# Designing a minibinder for a methyltransferase type 11 domain-containing protein

Target sequence: MPALQSTRQASQAPWFDSEPAVALRVLERQLLLPQLSVLPTQPWLWIAPSAAWLDDAQLGGRGLRLFRQGQGYAGDTRCALPLPLANESVNAIVLQHVVAADADQLLDECERVLMPGGHLWLSSLNPFSPYRTRWRQHGLVVRTPQRIRLLLGRHGLECEDMRYLGPLWQGGGSRRPGGWAPLRAACLFHAEKRTLALPGPKPLPVRWHGTVAT

Starting binder: MIEEFKKAFKEEKKKGNKAEFKELLKIFKEQYKINKENKDEEDDEDILKILEEIIKILEELLGD

Predicted structure:
Amino acid sequence: MPALQSTRQASQAPWFDSEPAVALRVLERQLLLPQLSVLPTQPWLWIAPSAAWLDDAQLGGRGLRLFRQGQGYAGDTRCALPLPLANESVNAIVLQHVVAADADQLLDECERVLMPGGHLWLSSLNPFSPYRTRWRQHGLVVRTPQRIRLLLGRHGLECEDMRYLGPLWQGGGSRRPGGWAPLRAACLFHAEKRTLALPGPKPLPVRWHGTVAT
Amino acid sequence: MIEEFKKAFKEEKKKGNKAEFKELLKIFKEQYKINKENKDEEDDEDILKILEEIIKILEELLGD
């Protein structure tokens, strides 16, 4: 009875489908797809905040596309944690605005299913952005960028880079992109699964290092 | 993190964005008030500390 029992209150899905979130969806797609497309064609996992956001997960190869629904996940399949994936079965994971109260369980599972040297991208709303006025009343769970870095590291996911992205505030009066970076609406983290040895033979250098402009 | 804000805000001040500093200060003071009234998690305490520092940096830069 999903329609009768859905968590339709001020849940994450309604805001992420609203007009203010469209700008973030577009920008995250623009940043994520090029980085993912240079990786070897191997299995991937994409977890989005709503079904509509999954339309952006247009990658080759085998992939599992999920979105947060209530206490679990839906999409290509319906599941809860633990994920229905084998150990070390994917080389890339995308988590868009889905790291919430179950962050420890989710990130443990992400680390388990990632291949050695596998990649993870995580987007989260920036609590220090004036843009927060557009989502504050929707009960979204957010963390500071520093807390997210610590969280990733605690789960064996070494943060390689983080980028600020998105609009500055609802008035839209900010200067060109790049200005006021730490106040932008969202953060995109890139992490790699920690290994006991050097990663195996890497794909072409562009595929490993095409993810960040610093 | 605070140093990241200081660096970014000083760079914006060089660009002549003073009017935006006043608007940001107003917004952050309101966000601080709202967060303080609705604090209920550890991350909320961290957020309040950083918001307070952001406000302090903005006030210093507007005072120049």
């Amino acid at each position: 009875m999903p329609a009768l029992q859905s968590t339709r209150q001020a849940s994450q899905a309604p805001w992420f489908d609203s007009e203010p979130a469209v700008a973030l969806r577009v920008l995250e797609r623009q940043l994520l797809l090029p980085q993912l497309s240079v990786l070897p064609t191997q299995p991937w996992l994409w977890i989005a905040p709503s079904a509509a956001w999954l339309d952006d997960a247009q990658l080759g190869g085998r992939g599992l596309r999920l979105f947060r629904q209530g206490q679990g996940y839906a999409g290509d399949t319906r599941c809860a944690l633990p994920l229905p994936l084998a150990n070390e079965s994917v080389n890339a994971i995308v988590l868009q605005h889905v790291v919430a109260a179950d962050a420890d369980q989710l990130l443990d599972e992400c680390e388990r299913v990632l291949m050695p040297g596998g990649h993870l991208w995580l987007s989260s709303l920036n609590p220090f952005s004036p843009y927060r006025t557009r989502w504050r009343q929707h009960g979204l769970v957010v963390r500071t960028p520093q807390r997210i870095r610590l969280l990733l590291g605690r789960h064996g996911l070494e943060c390689e880079d983080m980028r600020y992205l998105g609009p500055l505030w609802q008035g839209g009066g900010s200067r060109r992109p790049g200005g006021w970076a730490p106040l932008r609406a969202a953060c995109l983290f890139h992490a790699e699964k920690r290994t006991l040895a050097l990663p195996g033979p890497k794909p072409l250098p562009v595929r490993w290092h095409g993810t960040v402009a610093t | 993190m605070i140093e990241e804000f200081k660096k970014a805000f000083k760079e914006e001040k060089k660009k002549g964005n003073k009017a935006e500093f006043k608007e940001l200060l107003k917004i952050f003071k309101e966000q601080y008030k709202i967060n303080k009234e609705n604090k209920d998690e550890e991350d909320d305490e961290d957020i309040l500390k950083i918001l307070e520092e952001i406000i302090k940096i903005l006030e210093e830069l507007l005072g120049d």

All structures and effects on binding described here are computed predictions, not measurements.

1. Do aspartate in place of the binder's Ile34 and asparagine in place of its Asp43 weaken binding? No, predicted binding looks unaffected, and the starting binder remains the parent sequence. In helix 2, Asp34 trades nonpolar contact with target Arg136 for a salt bridge. In helix 3, Asn43 gives up a salt bridge to target Arg147 for hydrogen bonds to that residue and the Val142 backbone. These exchanges may offset each other.

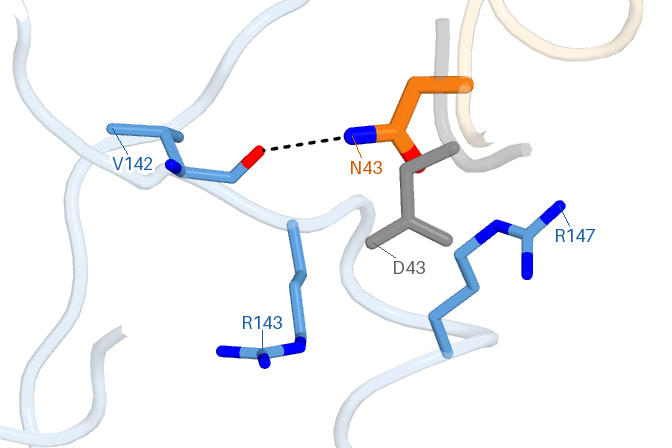
Asparagine (orange) in place of Asp43 (gray), with target Val142, Arg143 and Arg147 (blue). Only one of the repeated predictions is pictured each time, with dashes for its possible hydrogen bonds; the text follows the consensus of the predictions, so the two can differ.

2. Would a variant with glutamine in place of Glu12 and leucine in place of Phe21 outcompete the parent sequence? Yes, it is predicted to, and it becomes the parent sequence. Both positions, in helices 1 and 2, still touch target Trp180, while residue 12 moves its hydrogen bond from the Trp180 backbone to that of Gly178. Neutral glutamine and smaller leucine may fit this target loop better.

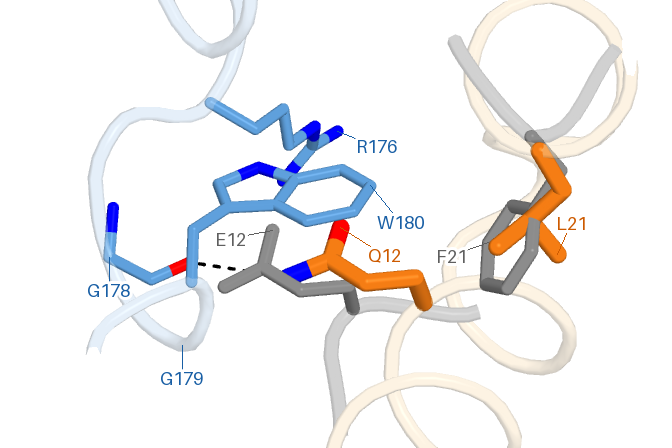
Glutamine in place of Glu12 and leucine in place of Phe21, by target Gly178 and Trp180.

3. With tyrosine in place of Phe5 and arginine in place of Ala8, is binding predicted to drop? Yes, it is. These helix 1 residues keep their old contacts and add hydrogen bonds to the target backbone, Tyr5 at Pro182 and Arg8 at Gly178. However, binder Glu4 loses its hydrogen bond to target Tyr164. Polar groups may be costly to bury on this largely nonpolar patch.

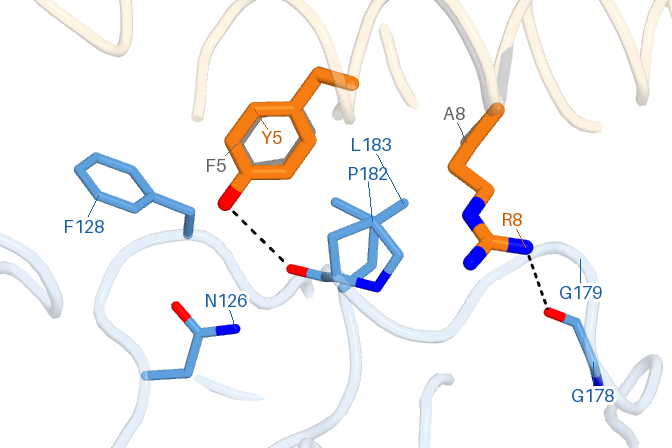
Tyrosine in place of Phe5 and arginine in place of Ala8, by target Phe128, Gly178 and Pro182.

4. Do glutamates in place of Gln12 and Ile34 strengthen the binder's hold? No, predicted binding gets weaker. Glu12 hydrogen-bonds to target Trp180 instead of the Gly178 backbone, and Glu34 forms a salt bridge with target Arg136. Since aspartate at 34 is tolerated in variant 1, the loss of Gln12 is the likelier cause.

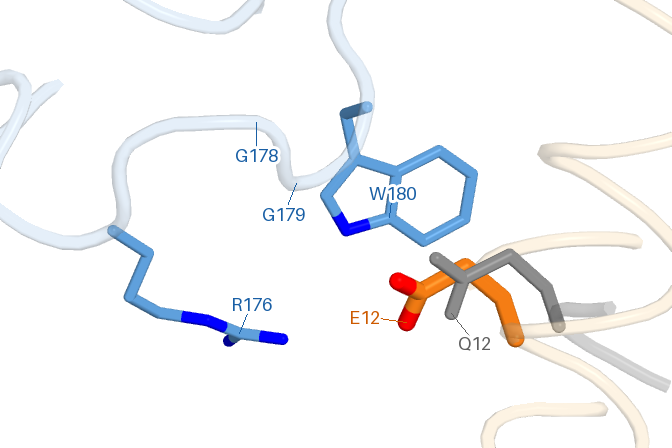
Glutamate in place of Gln12, by target Gly178 and Trp180.

5. After leucine in place of Gln12 and alanine in place of Glu20, does the binder attach better? No, it is predicted to attach less well. Leu12 cannot hydrogen-bond through its side chain to target Gly178, and Ala20, in helix 2, no longer reaches target Trp180. The binder shifts, and its Leu21 and Leu24 also leave Trp180, suggesting that this cluster of contacts works as a unit.

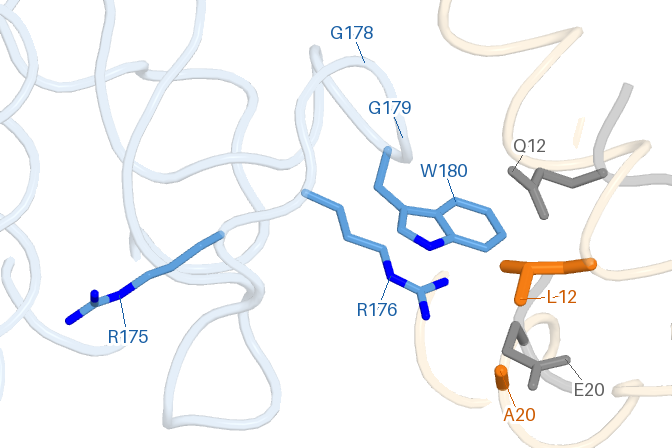
Leucine in place of Gln12 and alanine in place of Glu20, by target Gly178 and Trp180.

6. Do histidine in place of Ala19 and tyrosine in place of Phe28 weaken binding? No, the prediction is about level, and the parent sequence stays. Both lie in helix 2, where position 19 has no lasting target contact either way. Tyr28 exchanges nonpolar contacts with target Phe128 and Leu183 for one with Pro130 and a hydrogen bond to the Phe128 backbone, apparently an even trade.

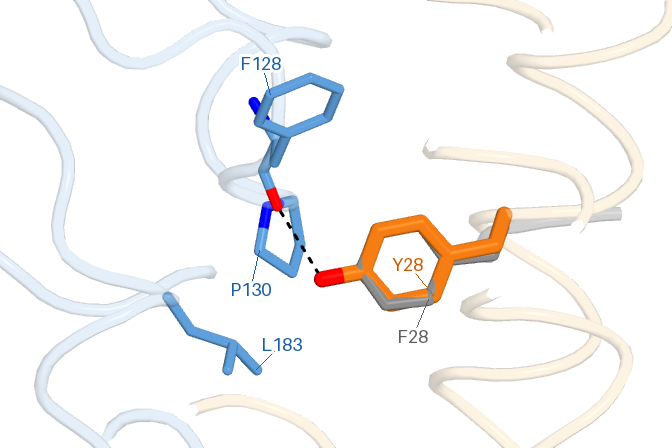
Tyrosine in place of Phe28, with target Phe128, Pro130 and Leu183.

7. Would a variant with tryptophan in place of Leu21 and leucine in place of Ile50 outcompete the parent sequence? No, it is predicted to lose by a wide margin. Leu21 normally rests against target Trp180, and Ile50, in helix 3, against target Phe128. The variant cannot be placed reliably on the target, so no new contacts are available to explain the loss.

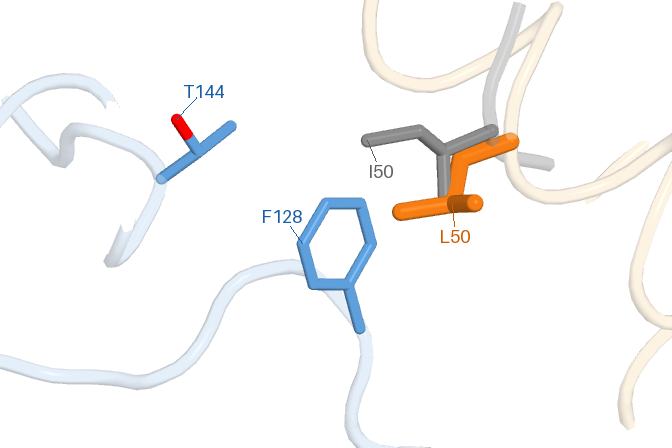
Leucine in place of Ile50, with target Phe128 and Thr144.

8. With leucine in place of Asn35 and methionine in place of Leu51, is binding predicted to drop? No, it is predicted to rise, making this the parent sequence. Leu35, in helix 2, gives up hydrogen bonds to target Arg132 and Arg136. Met51, in helix 3, keeps target Phe128 and also reaches Arg132, while binder Gln31 gains a hydrogen bond to Arg132 and contact with Thr133. A closer fit around this arginine may outweigh the lost bonds.

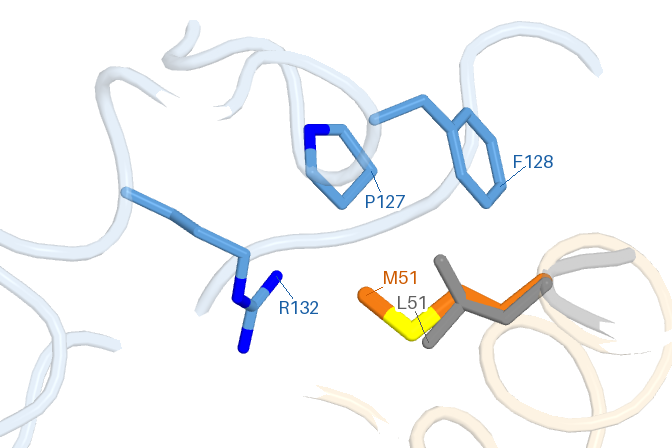
Methionine in place of Leu51, with target Pro127, Phe128 and Arg132.

9. Do tryptophan in place of Phe28 and valine in place of Glu41 strengthen the binder's hold? No, predicted binding weakens. Trp28 keeps target Phe128 and Leu183 and adds a hydrogen bond to the Phe128 backbone, while loop position 41 loses only a glancing contact with target Arg8. Binder Phe9 comes away from Leu183 and binder Leu24 from target Trp180, so the larger ring may crowd its neighbours.

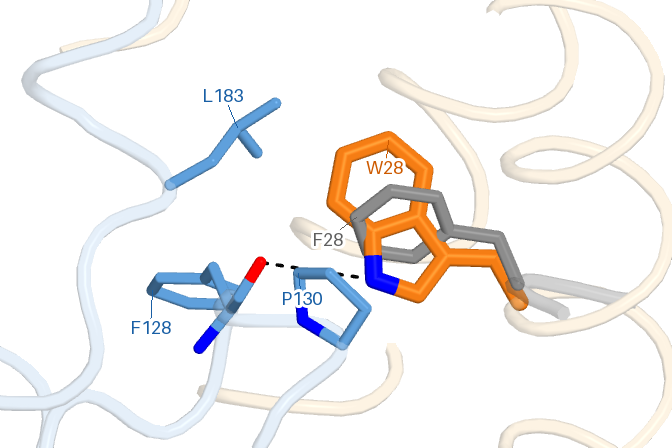
Tryptophan in place of Phe28, with target Phe128, Pro130 and Leu183.

10. After leucines in place of Gln12 and Ile50, does the binder attach better? No, it is predicted to attach far less well. Leu50 still meets target Phe128, but position 12 loses hydrogen bonds to target Gly178 and Trp180. As in variant 5, binder Leu21 and Leu24 leave Trp180, which suggests that a polar residue at 12 steadies this region.

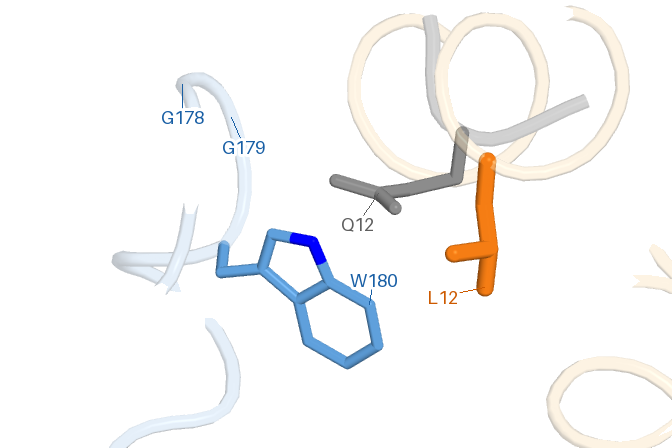
Leucine in place of Gln12, with target Gly178, Gly179 and Trp180.

11. Do leucine in place of Lys15 and proline in place of Ile27 weaken binding? Yes, predicted binding falls sharply. Lys15, in helix 1, only grazes target Gly178, whereas Ile27 lies against target Pro130 and Trp169. Neither replacement keeps a lasting contact. Proline also lacks the backbone hydrogen a helix needs, so it may distort helix 2.

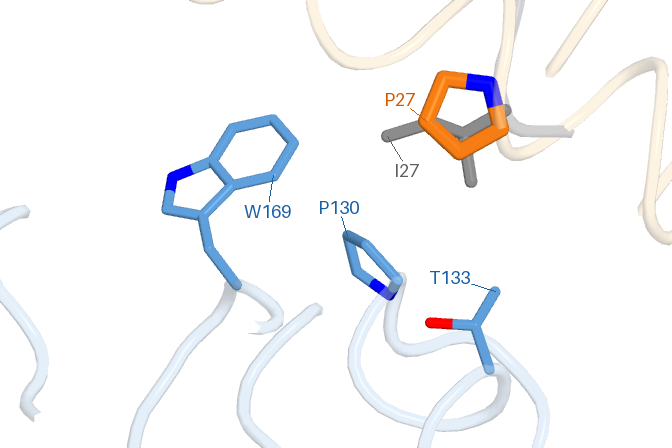
Proline in place of Ile27, with target Pro130, Thr133 and Trp169.

12. Would a variant with tryptophan in place of Gln31 and alanine in place of Ile34 outcompete the parent sequence? No, it is predicted to lose heavily. In helix 2, Trp31 spreads over target Pro127, Phe128, Ser129 and Arg132 but loses glutamine's hydrogen bond to Arg132. Ala34 falls short of target Arg136. Binder Met51 also leaves Arg132, perhaps displaced by the bulky ring.

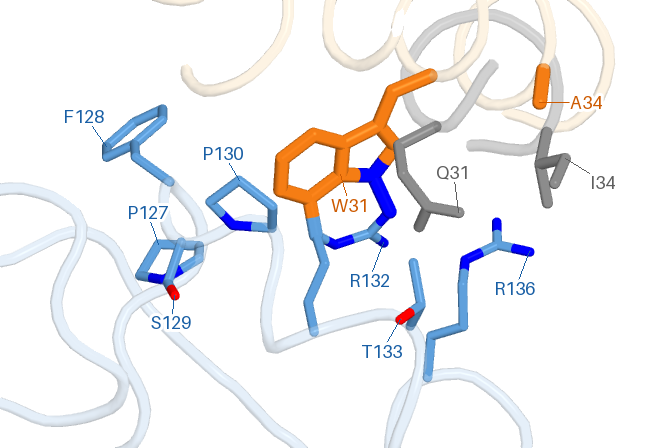
Tryptophan in place of Gln31 and alanine in place of Ile34, by target Phe128, Arg132 and Arg136.

13. With tyrosine in place of Met1 and phenylalanine in place of Ala8, is binding predicted to drop? Yes, steeply. At the binder's N-terminus, Tyr1 touches target Phe128 and Pro145 just as methionine does. Phe8 extends alanine's contact with target Pro182 to Gly179, Trp180 and Leu183, while binder Phe9 loses Leu183. These contacts do not explain so large a fall.

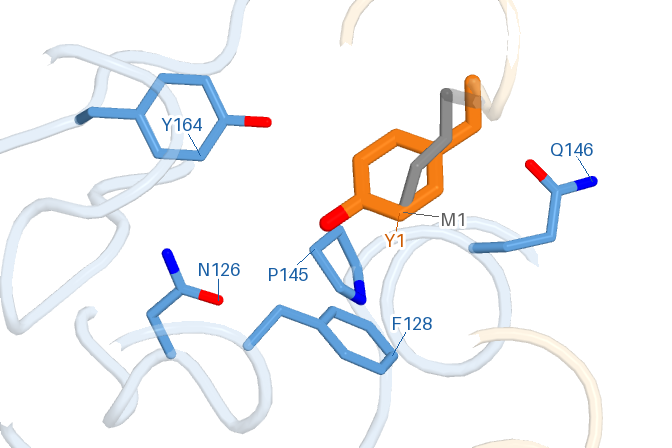
Tyrosine in place of Met1, by target Phe128 and Pro145.

14. Do asparagine in place of Leu21 and serine in place of Asp46 strengthen the binder's hold? No, predicted binding gets weaker. Polar Asn21 hardly reaches target Trp180, and Ser46, in helix 3, loses aspartate's salt bridge to target Arg147. Binder Asp43 also loses its bridge to target Arg143. Either reduced nonpolar contact or lost charge pairing could be responsible.

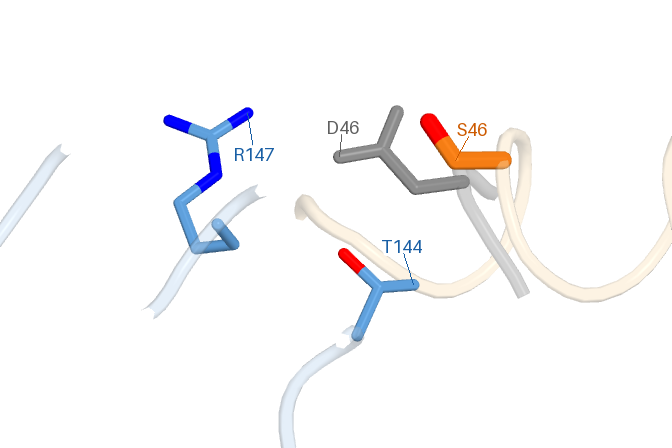
Serine in place of Asp46, with target Thr144 and Arg147.

15. After asparagine in place of Met1 and tyrosine in place of Phe9, does the binder attach better? No, it is predicted to do far worse. In the parent sequence, Met1 covers target Phe128 and Pro145, and Phe9, in helix 1, meets target Leu183. Both mutations add polarity at nonpolar contacts, but with no reliable modelled arrangement, the cause is uncertain.

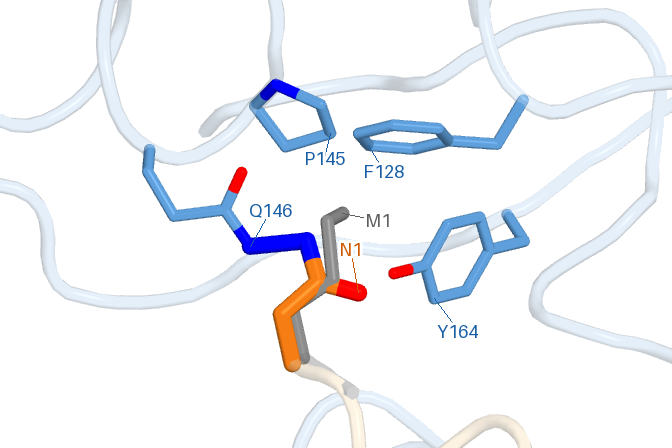
Asparagine in place of Met1, by target Phe128 and Pro145.

16. Do methionine in place of Glu20 and lysine in place of Asp44 weaken binding? No, predicted binding looks unchanged, and the parent sequence stays. Met20 keeps target Trp180 and adds Trp169, while Lys44, in helix 3, loses a salt bridge to target Arg8. Binder Glu41 and Glu42 form new bridges to target Arg132 and Arg143, which may compensate.

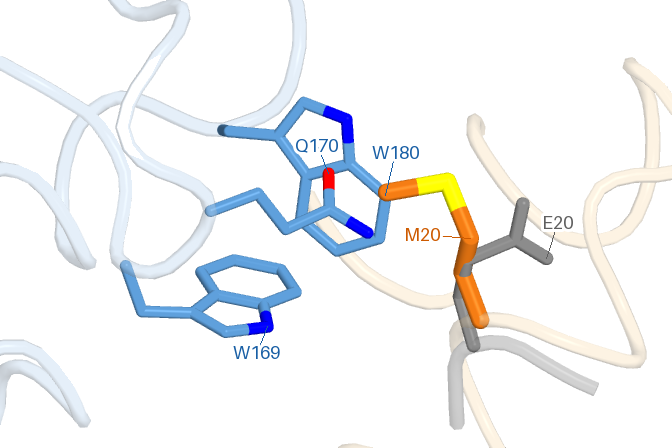
Methionine in place of Glu20, with target Trp169, Gln170 and Trp180.

17. Would a variant with methionine in place of Ala8 and glycine in place of Glu41 outcompete the parent sequence? Yes, it is predicted to, and it becomes the parent sequence. Met8 reaches beyond target Pro182 to Gly179, Trp180 and Leu183, while Gly41 drops a faint contact with target Arg8. Phe8 touches the same residues in variant 13, so methionine's flexibility may matter, though the accompanying mutations could also explain the difference.

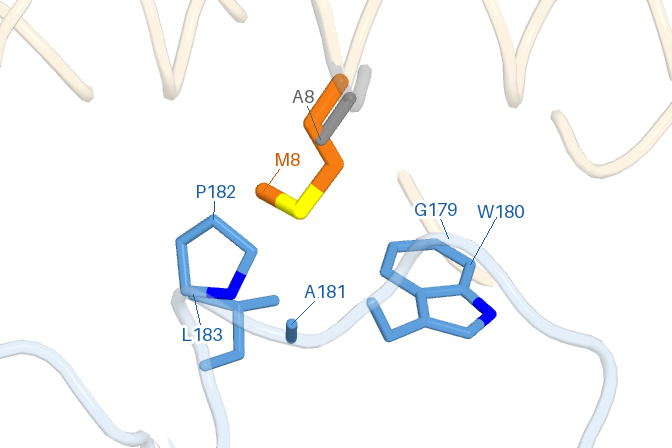
Methionine in place of Ala8, with target Gly179, Trp180, Pro182 and Leu183.

18. With histidine in place of Leu21 and leucine in place of Gln31, is binding predicted to drop? Yes, it is. His21 only brushes target Trp180. Leu31 still lies against target Arg132 and Thr133 but loses the hydrogen bond to Arg132. The result echoes variants 12 and 14, and both changes may contribute.

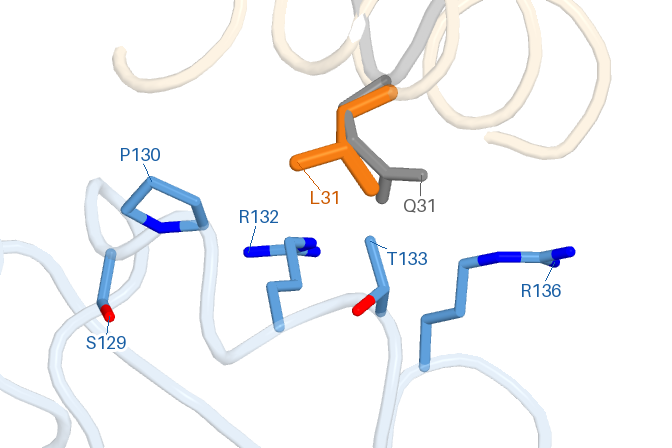
Leucine in place of Gln31, by target Arg132 and Thr133.

Variant 17 is the best design overall, with a confidently modelled interface and far better predicted binding than the starting binder. It carries Met8, Gln12, Leu21, Leu35, Gly41 and Met51.

Final binder: MIEEFKKMFKEQKKKGNKAELKELLKIFKEQYKILKENKDGEDDEDILKIMEEIIKILEELLGD

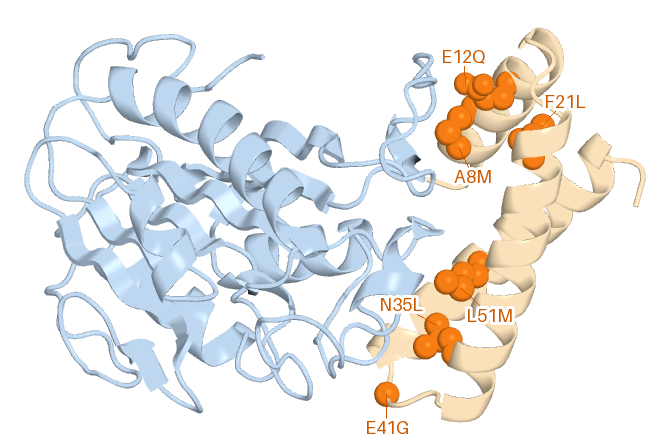
The final complex, with the target pale blue, the binder pale orange and side chains changed from the start as orange spheres.

Because mutations come in pairs, individual preferences are inferences. The predictions favor nonpolar cover for two target patches: binder Met1, Phe5, Phe28, Ile47, Ile50, Met51 and Ile54 around target Phe128, and binder Met8, Leu21 and Leu24 around target Trp180 and its neighbours. Binder Ile27 covers target Pro130. Among polar contacts, they favor binder Gln12 bonding to the target Gly178 backbone, Gln31 bonding to target Arg132, and aspartate at 46 facing target Arg147. Binder positions 20, 34 and 43 accept some variation, as does 28 with tyrosine.

The predictions favor avoiding proline within helix 2, tryptophan at binder positions 21, 28 or 31, polar residues at 21, and leucine at 12 or 50. They also suggest that an extra hydrogen bond is not worth disturbing the fit around target Phe128 and Trp180.